Fitting an antibody to an MI domain

The surface this antibody Fv covers is a patch of helices and loops, rich in glutamate on one side and in proline on the other. It belongs to an MI domain-containing protein from flowering plants (Mesangiospermae). All structures and binding effects here are computed, and none is measured.

Target sequence: MNGKMAGIMFESVLSSLEDAVNDAPKAPEFLGRIFAKVVMEDMAPLRDIGRLLCEGGEEPGCLRESGLAADVLGNIFETIKLERGDTVLDEIRASSNLPLQDFRPLHPIKSKLDAFF

Starting design: VH: EVQLQESGPSLVKPSQTLSLTCSVTGDSNSRGVWSWIRKFPGNKLEYMGYIYGRDKTEYHPSLKSRISITRDTSKNQHYLQLSSVTTEDTATYYCANPYRPYWGEGTLVTVSA VL: DIVLTQSPATLSVTPGDSVSLSCRASQSISDYLHWYQQKSHESPRLLIKYASTLLSGIPSRFSGSGSGTDFTLSINSVETEDFGMYFCQQAKDNPITFGGGTKLEIK

In silico complex, binder last:
Amino acid sequence: MNGKMAGIMFESVLSSLEDAVNDAPKAPEFLGRIFAKVVMEDMAPLRDIGRLLCEGGEEPGCLRESGLAADVLGNIFETIKLERGDTVLDEIRASSNLPLQDFRPLHPIKSKLDAFF
Amino acid sequence: EVQLQESGPSLVKPSQTLSLTCSVTGDSNSRGVWSWIRKFPGNKLEYMGYIYGRDKTEYHPSLKSRISITRDTSKNQHYLQLSSVTTEDTATYYCANPYRPYWGEGTLVTVSA
Amino acid sequence: DIVLTQSPATLSVTPGDSVSLSCRASQSISDYLHWYQQKSHESPRLLIKYASTLLSGIPSRFSGSGSGTDFTLSINSVETEDFGMYFCQQAKDNPITFGGGTKLEIK
């Protein structure tokens, strides 16, 4: 699967994520594991995955408002930490230029990203 | 330009139901997280509740038995109903989406016999 | 409910003064504290999210600090457009709660 086709598939999956969690509450965990693998294998930089999450959803930004963008990103971090350790995670985070505060919902909606602040 | 407009009665009698509508224009999306907040005389703010996702709601516990927040995405409208009002419910009522951010101008509702 | 106590209730200053507004939480809320400004006849405006993150378009003279239970909003060199009400709001747990507010007024 080439990078353009993978990006289209990721956008499609993210556009349905808000509905998918009603039937599959672990969908953010599974997506986080998939995206972590993509990052760890250098198939796409974390920055690009982060952009897809921030702009994703049924409409742009919906995943960020609902806390799902933060939850997927937190699962990415947790997976990288568990598989490659803190040093590798810190290097990937530092190089990503992601504004992590922008992933945080303003409401009391918990996510896996909470552990990384 | 995006406009949020609260509408409804400015005067409500005790024991009646207060019903307010928040209309969103210039933004096609009534999804996301939408909130109702009120300001009492004396500049006290209360976060009444919010609606998010597939119409999930969180309400202030002191209002839980009396409050309903709903929306109609086909009309780009959100609704607040507060039943069994008393004079203590006299306040300026705001609808808001703090993410974009958008705030309505607020509407003063007086509860008086 | 998490109670937020703001002090002072009123702060009278001359433009150019630097000020600090206090917000204390009844229990630890980590950094889950937002600051709002509300001028007369206006809707509230979010200034700072998560204790210290300044929103885009907010002047750099505003800053926030604190974690746990004690939080501070600082305004370096108050300008005339800064007068009005300031509220802290916690987002740690439902229900979301506000502080009682601090009125910043001209001396």
């Amino acid at each position: 699967m080439n990078g353009k086709m993978a990006g289209i598939m990721f956008e499609s999956v993210l556009s349905s994520l808000e509905d998918a969690v009603n039937d599959a509450p672990k969908a953010p965990e599974f997506l986080g594991r998939i995206f972590a693998k993509v990052v760890m294998e250098d198939m796409a930089p974390l920055r690009d995955i982060g952009r897809l999450l921030c702009e994703g959803g049924e409409e742009p930004g919906c995943l960020r408002e609902s806390g799902l963008a933060a939850d997927v990103l937190g699962n990415i971090f947790e997976t990288i930490k568990l598989e490659r350790g803190d040093t590798v995670l810190d290097e990937i985070r530092a190089s990503s230029n992601l504004p992590l505060q922008d992933f945080r919902p303003l409401h009391p909606i918990k996510s896996k990203l909470d552990a990384f602040f | 330009e995006v406009q949020l407009q609260e509408s409804g009665p400015s005067l409500v009698k005790p024991s009646q139901t207060l019903s307010l509508t928040c209309s969103v224009t210039g933004d096609s999306n009534s999804r996301g997280v939408w909130s109702w907040i009120r300001k009492f005389p004396g500049n006290k703010l209360e976060y009444m509740g919010y609606i998010y996702g597939r119409d999930k709601t969180e309400y202030h516990p002191s209002l839980k038995s009396r409050i309903s927040i709903t929306r109609d995405t086909s009309k780009n409208q959100h609704y607040l109903q507060l039943s069994s009002v008393t004079t203590e419910d006299t306040a300026t009522y705001y609808c808001a989406n703090p993410y974009r951010p958008y705030w309505g101008e607020g509407t003063l509702v007086t509860v008086s016999a | 409910d998490i109670v937020l106590t703001q002090s002072p209730a009123t702060l009278s200053v001359t433009p150019g003064d630097s000020v600090s507004l206090s917000c204390r939480a009844s229990q630890s809320i980590s950094d889950y504290l937002h600051w709002y400004q509300q001028k007369s006849h206006e809707s509230p405006r979010l200034l700072i999210k998560y204790a210290s993150t300044l929103l885009s378009g907010i002047p750099s003279r505003f800053s926030g600090s604190g974690s746990g239970t004690d939080f501070t909003l600082s305004i370096n060199s108050v300008e005339t457009e800064d007068f009005g009400m300031y509220f802290c709001q916690q987002a740690k747990d439902n229900p979301i709660t506000f502080g009682g507010g601090t009125k910043l007024e001209i001396k």

Numbering runs sequentially along each chain. Binder residues carry VH or VL, and residues without that prefix belong to the target. At the start, VH loops meet the acidic Glu58, Glu59 and Glu65, while both chains surround the loop from Arg104 to Pro108. Each mutant is built on the running best and compared with it.

1. Problem: What does VH Ser35Arg/VH Tyr50His/VL Tyr32Met do to the starting design? Solution: It is predicted to weaken binding. VH Arg35 trades serine's hydrogen bond to His107 for one to the Leu106 backbone. VH His50 only grazes His107, where tyrosine lay against both His107 and Pro108, and VH Tyr47 loses its hydrogen bond to His107. VL position 32 is marginal either way, so the looser hold on His107 is the likely cost.

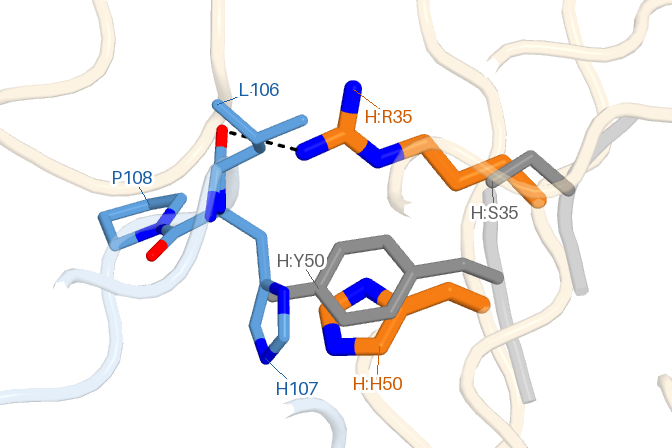
VH Tyr50His and VH Ser35Arg near Leu106, His107 and Pro108, with old side chains gray, new ones orange and target residues blue. Here and below, any dashes link polar atoms that lie close in one sampled model; some don't hold up in repeat predictions, and the text doesn't count them.

2. Problem: How does VL Lys92Leu/VL Asn94Thr, in CDR-L3, fare? Solution: Predicted affinity is lower. VL Leu92 removes a positive charge from beside Lys110, but both new residues merely brush Pro108, which VL Asn94 rested against. That lost packing may outweigh both the charge relief and a new salt bridge from VH Arg100 to Glu59.

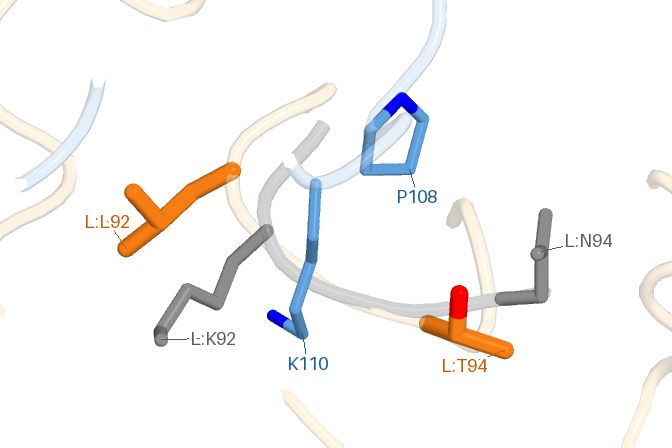
VL Lys92Leu and VL Asn94Thr with Pro108 and Lys110.

3. Problem: What follows from VH Gly53Tyr/VL Asp31Ile, in CDR-H2 and CDR-L1? Solution: Predicted affinity is much higher, and both swaps enter the running best. Glycine made no lasting contact, whereas VH Tyr53 lies against Val21, Ser66 and Leu68. The pose shifts, and the VH Gly32 backbone gains a hydrogen bond to Glu18. VL Ile31 gives up a salt bridge to Arg104 and replaces it with nothing steady. Covering a largely nonpolar helical patch plausibly drives the gain, though the swaps are not tested separately.

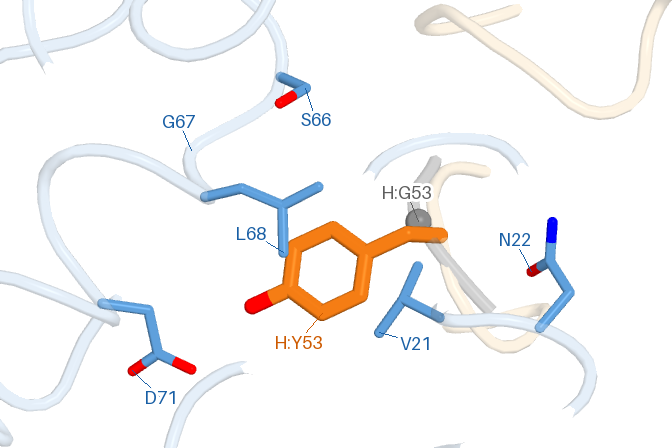
VH Gly53Tyr near Val21, Ser66 and Leu68, with the old binder laid onto the new pose.

4. Problem: Where does VH Tyr50Glu/VH Pro98Ile/VL Tyr50Thr lead? Solution: It is predicted to weaken binding greatly. VH Glu50 hydrogen-bonds to His107 but lacks tyrosine's contact with Ile109, while VH Ile98 meets His107 more fully than proline did. VL Thr50 drops the packing against Leu106, and VH Ser35 loses its bond to His107. The new contacts seem poor compensation for two aromatic rings.

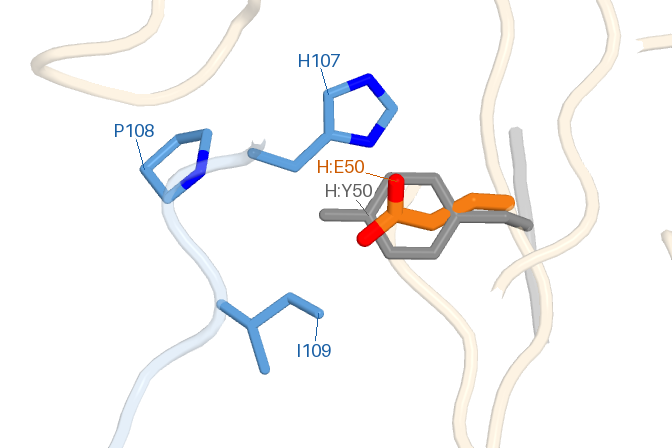
VH Tyr50Glu beside His107, Pro108 and Ile109.

5. Problem: What about VH Tyr50Glu/VH Tyr53Leu, both in CDR-H2? Solution: Predicted affinity falls sharply. The model cannot place this mutant reliably, so its contacts cannot be read. The replaced rings covered His107 and Ile109 on one side and Val21, Ser66 and Leu68 on the other, so the binder may have lost two anchors at once.

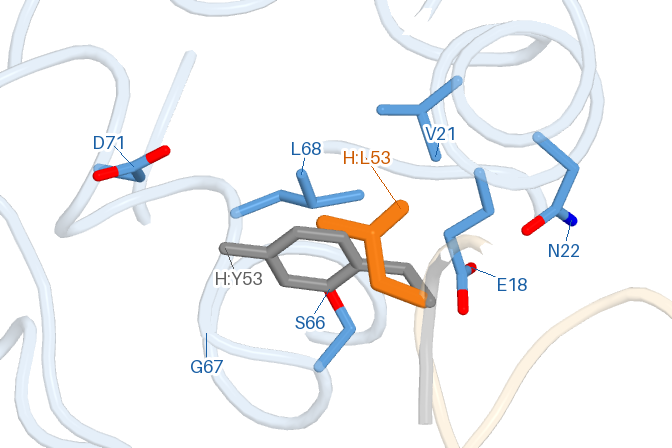
VH Tyr53Leu near Val21, Ser66 and Leu68, with the mutant laid onto the earlier design's pose.

6. Problem: How does VH Ser30Asn/VH Tyr53His compare? Solution: The pair is predicted to weaken binding. VH Asn30, in CDR-H1, keeps serine's hydrogen bond to Asp19 and adds one from its backbone to Asn22. VH His53 retains tyrosine's neighbours and bonds to the Ser66 backbone. These contacts do not explain the drop, although a smaller, more polar ring may suit Val21 and Leu68 less well.

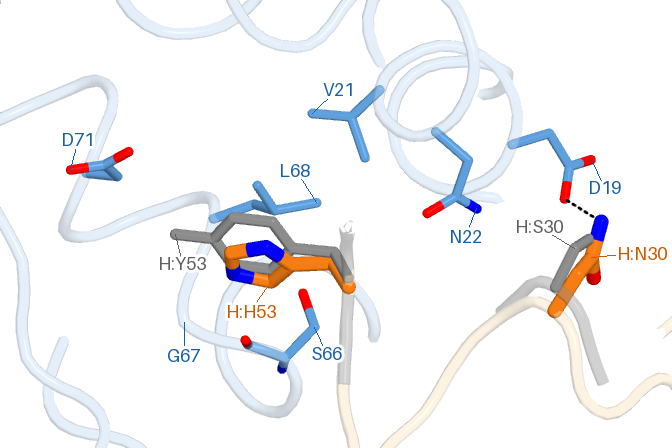
VH Tyr53His and VH Ser30Asn with Asp19, Val21, Asn22, Ser66 and Leu68.

7. Problem: What comes of VH Arg31Gly/VH Pro98Ser, in CDR-H1 and CDR-H3? Solution: This mutant is predicted to strengthen binding and becomes the running best. Arginine's salt bridges to Asp19 and Glu58 give way to a backbone hydrogen bond from VH Gly31 to Glu58. VH Ser98 sits against Glu65, where proline only skimmed His107. The pose shifts, and VH Tyr99 moves from Leu106 and His107 to Glu59 and Cys62. Together, the small residues may let the loops settle more comfortably.

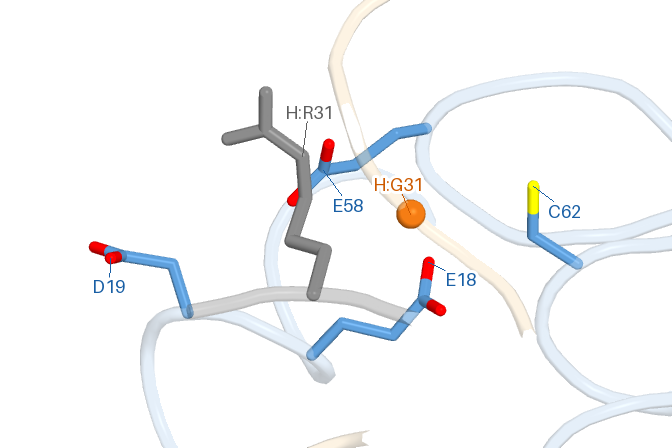
VH Arg31Gly among Glu18, Asp19, Glu58 and Cys62.

8. Problem: What is the effect of VH Gly31Phe/VH Arg54Gly? Solution: Predicted affinity is lower. VH Phe31 contacts Glu18, Glu58 and Cys62 but forfeits the backbone bond to Glu58. VH Gly54 abandons Val21 and Pro25, which arginine covered, and VH Ser98 leaves Glu65. Either a nonpolar ring among acids or the uncovered patch could be responsible.

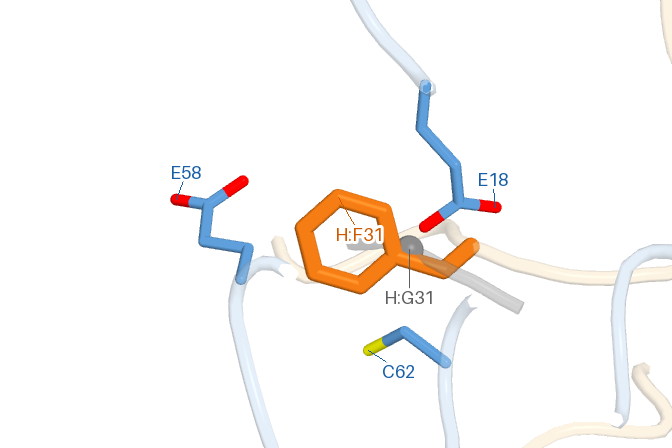
VH Gly31Phe with Glu18, Glu58 and Cys62.

9. Problem: How does the design respond to VH Tyr50Thr/VL Tyr50Glu, one swap in each CDR2? Solution: Binding is predicted to weaken. VH Thr50 hardly reaches His107 and Ile109. VL Glu50 meets Gln101, giving up tyrosine's packing against Arg104 and its hydrogen bonds to the Arg104 and Pro105 backbone. The pose shifts and VH Tyr47 loses its bond to His107, suggesting that the rings help hold this loop.

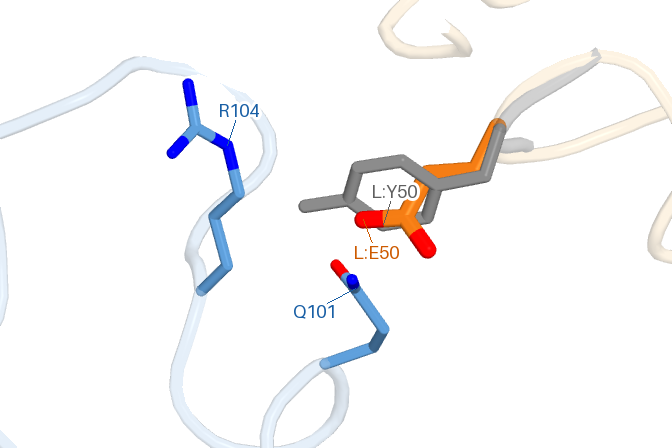
VL Tyr50Glu near Gln101 and Arg104, with the old binder laid onto the new pose.

10. Problem: What happens with VH Gly32Met/VL His34Ser, one swap in each CDR1? Solution: The mutant has lower predicted affinity. VH Met32 loses glycine's backbone bond to Glu18. VL Ser34 scarcely reaches Leu106, where histidine supplied both packing and a hydrogen bond to the target backbone. Either loss could account for the result.

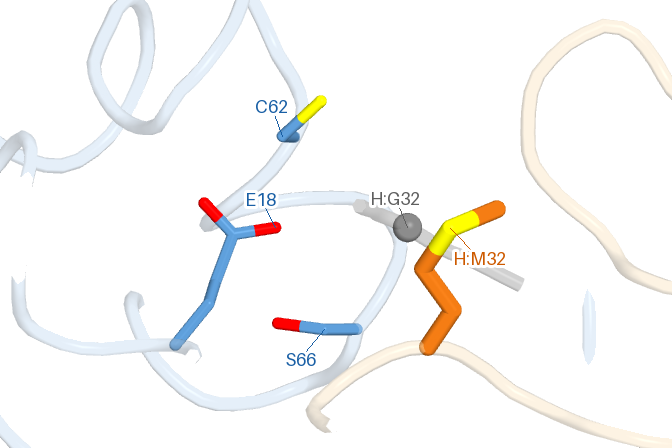
VH Gly32Met with Glu18, Cys62 and Ser66.

11. Problem: How does VH Ser30Phe/VH Gly32Asn, within CDR-H1, turn out? Solution: It is predicted to weaken binding. VH position 30 exchanges a glancing contact with Glu58 for one with Cys62, and VH Asn32 loses the backbone bond to Glu18. Farther away, VL His34 and VL Leu46 loosen their hold on Leu106. A side chain at VH position 32 may keep the backbone from approaching Glu18.

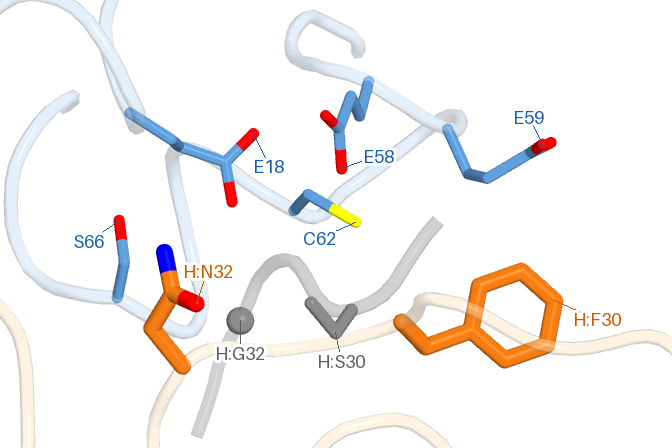
VH Gly32Asn and VH Ser30Phe near Glu18, Glu58 and Cys62.

12. Problem: What does VH Arg54Val/VH Ser98Lys bring? Solution: Predicted affinity drops steeply. VH Val54 preserves the packing against Val21 and Pro25, and its backbone bonds to Asn22. VH Lys98 finds no stable partner, although serine sat against the acidic Glu65. VH Gly32 also loses Glu18, and VH Tyr99 leaves Glu59. The long lysine looks the likelier cause, but losing the arginine may matter too.

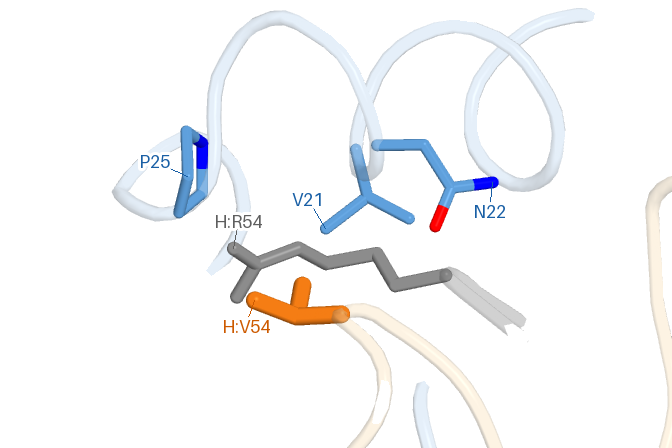
VH Arg54Val beside Val21, Asn22 and Pro25.

13. Problem: Where does VH Gly31Arg/VL Ala91Trp leave the design? Solution: The swaps are predicted to weaken binding substantially. VH Arg31 replaces the backbone bond to Glu58 with a salt bridge, and VL Trp91, in CDR-L3, presses against Leu106 where alanine was marginal. However, VH Tyr53 loses Ser66, VH Ser98 loses Glu65 and VH Tyr99 loses Glu59. The added bulk may prop the interface apart.

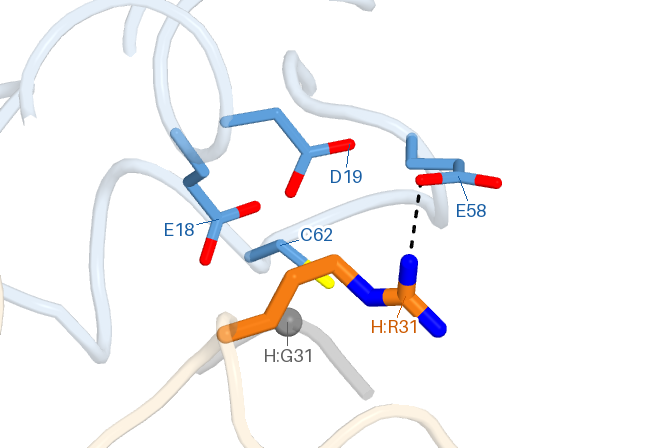
VH Gly31Arg among Glu18, Asp19, Glu58 and Cys62.

14. Problem: What results from VH Gly32His/VL Tyr50Arg? Solution: Predicted affinity goes down. VH His32 touches Cys62 but, like methionine and asparagine before it, lacks the backbone bond to Glu18. VL Arg50 loses tyrosine's hydrogen bonds to the Arg104 and Pro105 backbone and only skims the loop. A positive charge is probably a poor neighbour for Arg104.

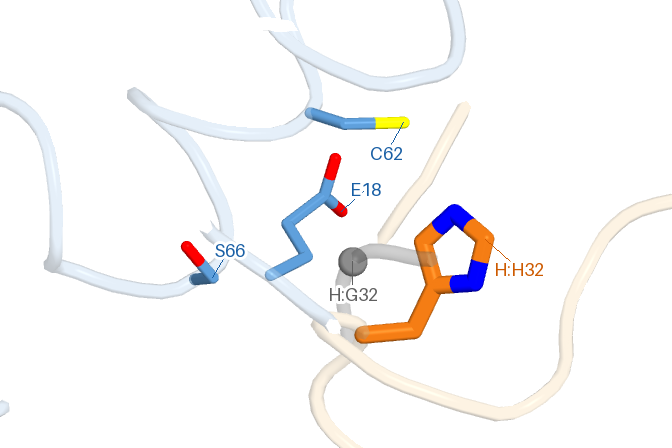
VH Gly32His with Glu18, Cys62 and Ser66.

15. Problem: How does VH Tyr50Pro/VH Tyr99Ile perform? Solution: A large loss of affinity is predicted. VH Pro50 keeps Ile109 but lets go of His107, and the VH Tyr47 bond to His107 disappears. In CDR-H3, VH Ile99 keeps Cys62 and exchanges Glu59 for Glu65. Compact aliphatic residues seem unable to stand in for these broad rings.

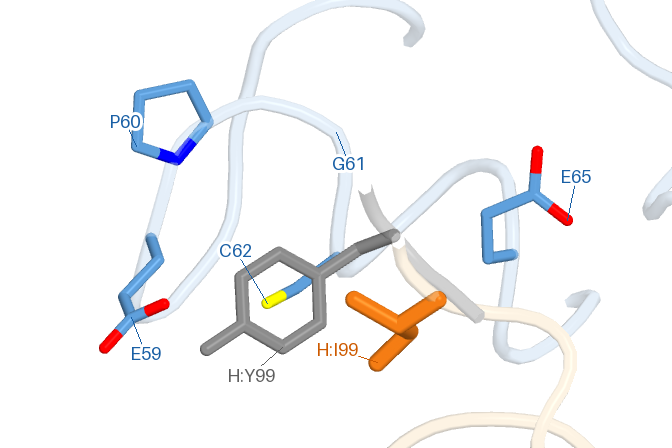
VH Tyr99Ile near Glu59, Cys62 and Glu65.

16. Problem: What does VH Asn29Val/VH Tyr50Asn change? Solution: Predicted affinity is far lower. VH Val29 loses asparagine's faint contacts with Glu58 and Glu59, while VH Asn50 leaves His107 and only brushes Ile109. The pose shifts, and VH Val33 and VH Tyr47 lose contacts with His107. Since VH position 29 contributed little contact, the missing ring is the more plausible cause.

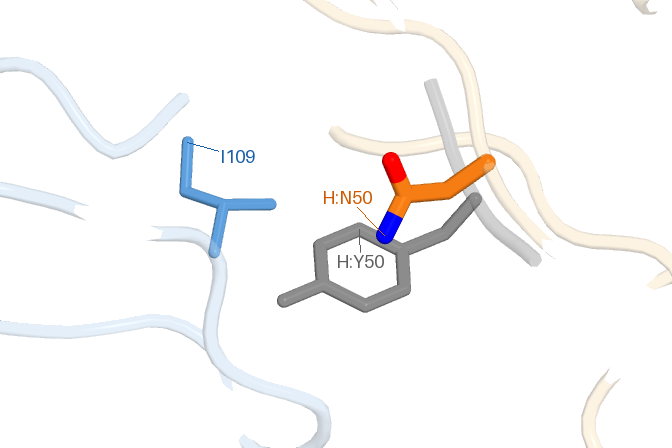
VH Tyr50Asn beside Ile109, with the old binder laid onto the new pose.

17. Problem: What is the outcome of VH Asn29Ser/VH Tyr50Phe/VL Ile96Leu? Solution: The trio is predicted to strengthen binding and becomes the running best. VH Ser29 settles against Glu59, which asparagine only grazed. VH Phe50 keeps a ring against His107 while giving up Ile109, and VL Leu96, in CDR-L3, keeps Pro108 but leaves His107. The tyrosine hydroxyl appears dispensable, though the contacts do not clearly explain the gain or single out a swap.

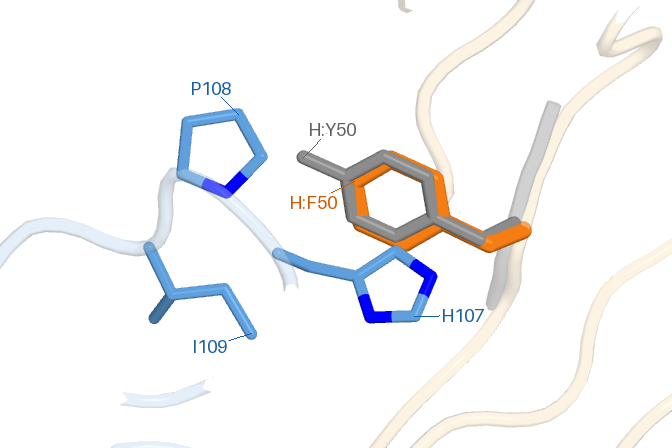
VH Tyr50Phe with His107, Pro108 and Ile109.

Mutant 17 is the overall best, with a confidently modelled interface and much higher predicted affinity than the start. It carries VH Asn29Ser/VH Arg31Gly/VH Tyr50Phe/VH Gly53Tyr/VH Pro98Ser and VL Asp31Ile/VL Ile96Leu.

Final design: VH: EVQLQESGPSLVKPSQTLSLTCSVTGDSSSGGVWSWIRKFPGNKLEYMGFIYYRDKTEYHPSLKSRISITRDTSKNQHYLQLSSVTTEDTATYYCANSYRPYWGEGTLVTVSA VL: DIVLTQSPATLSVTPGDSVSLSCRASQSISIYLHWYQQKSHESPRLLIKYASTLLSGIPSRFSGSGSGTDFTLSINSVETEDFGMYFCQQAKDNPLTFGGGTKLEIK

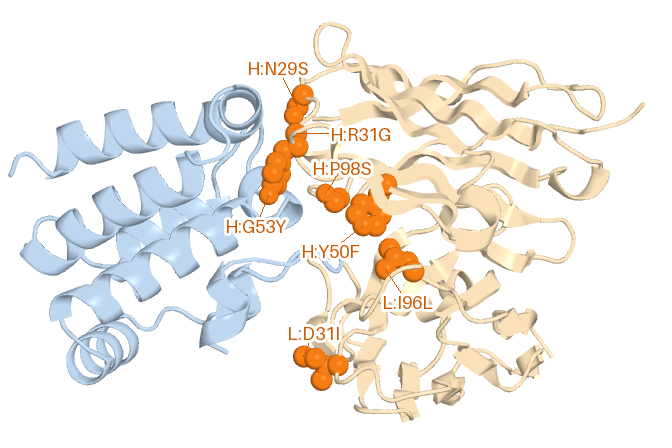
The whole final complex, with the target pale blue, the binder pale orange and side chains that differ from the start as orange spheres.

Every swap comes with others, so what this target wants is inferred from patterns. Around His107, the predictions favor a large aromatic ring at VH position 50, supported by hydrogen bonds from VH Ser35 and VH Tyr47. They favor VL His34 and VL Tyr50 bonding to the backbone of the same loop, and VL Leu96 against Pro108. On the helical patch, they favor VH Tyr53 over Val21, Ser66 and Leu68, with VH Arg54 covering Val21 and Pro25.

Near the acids, the predictions favor small residues: glycine at VH positions 31 and 32, bonding through the backbone to Glu58 and Glu18, and serine at VH positions 29 and 98. VH Tyr99 lies alongside, against Glu59 and Cys62. They argue against replacing the anchoring rings with small or charged side chains, crowding CDR-H1, or adding a long positive residue simply because a glutamate is nearby.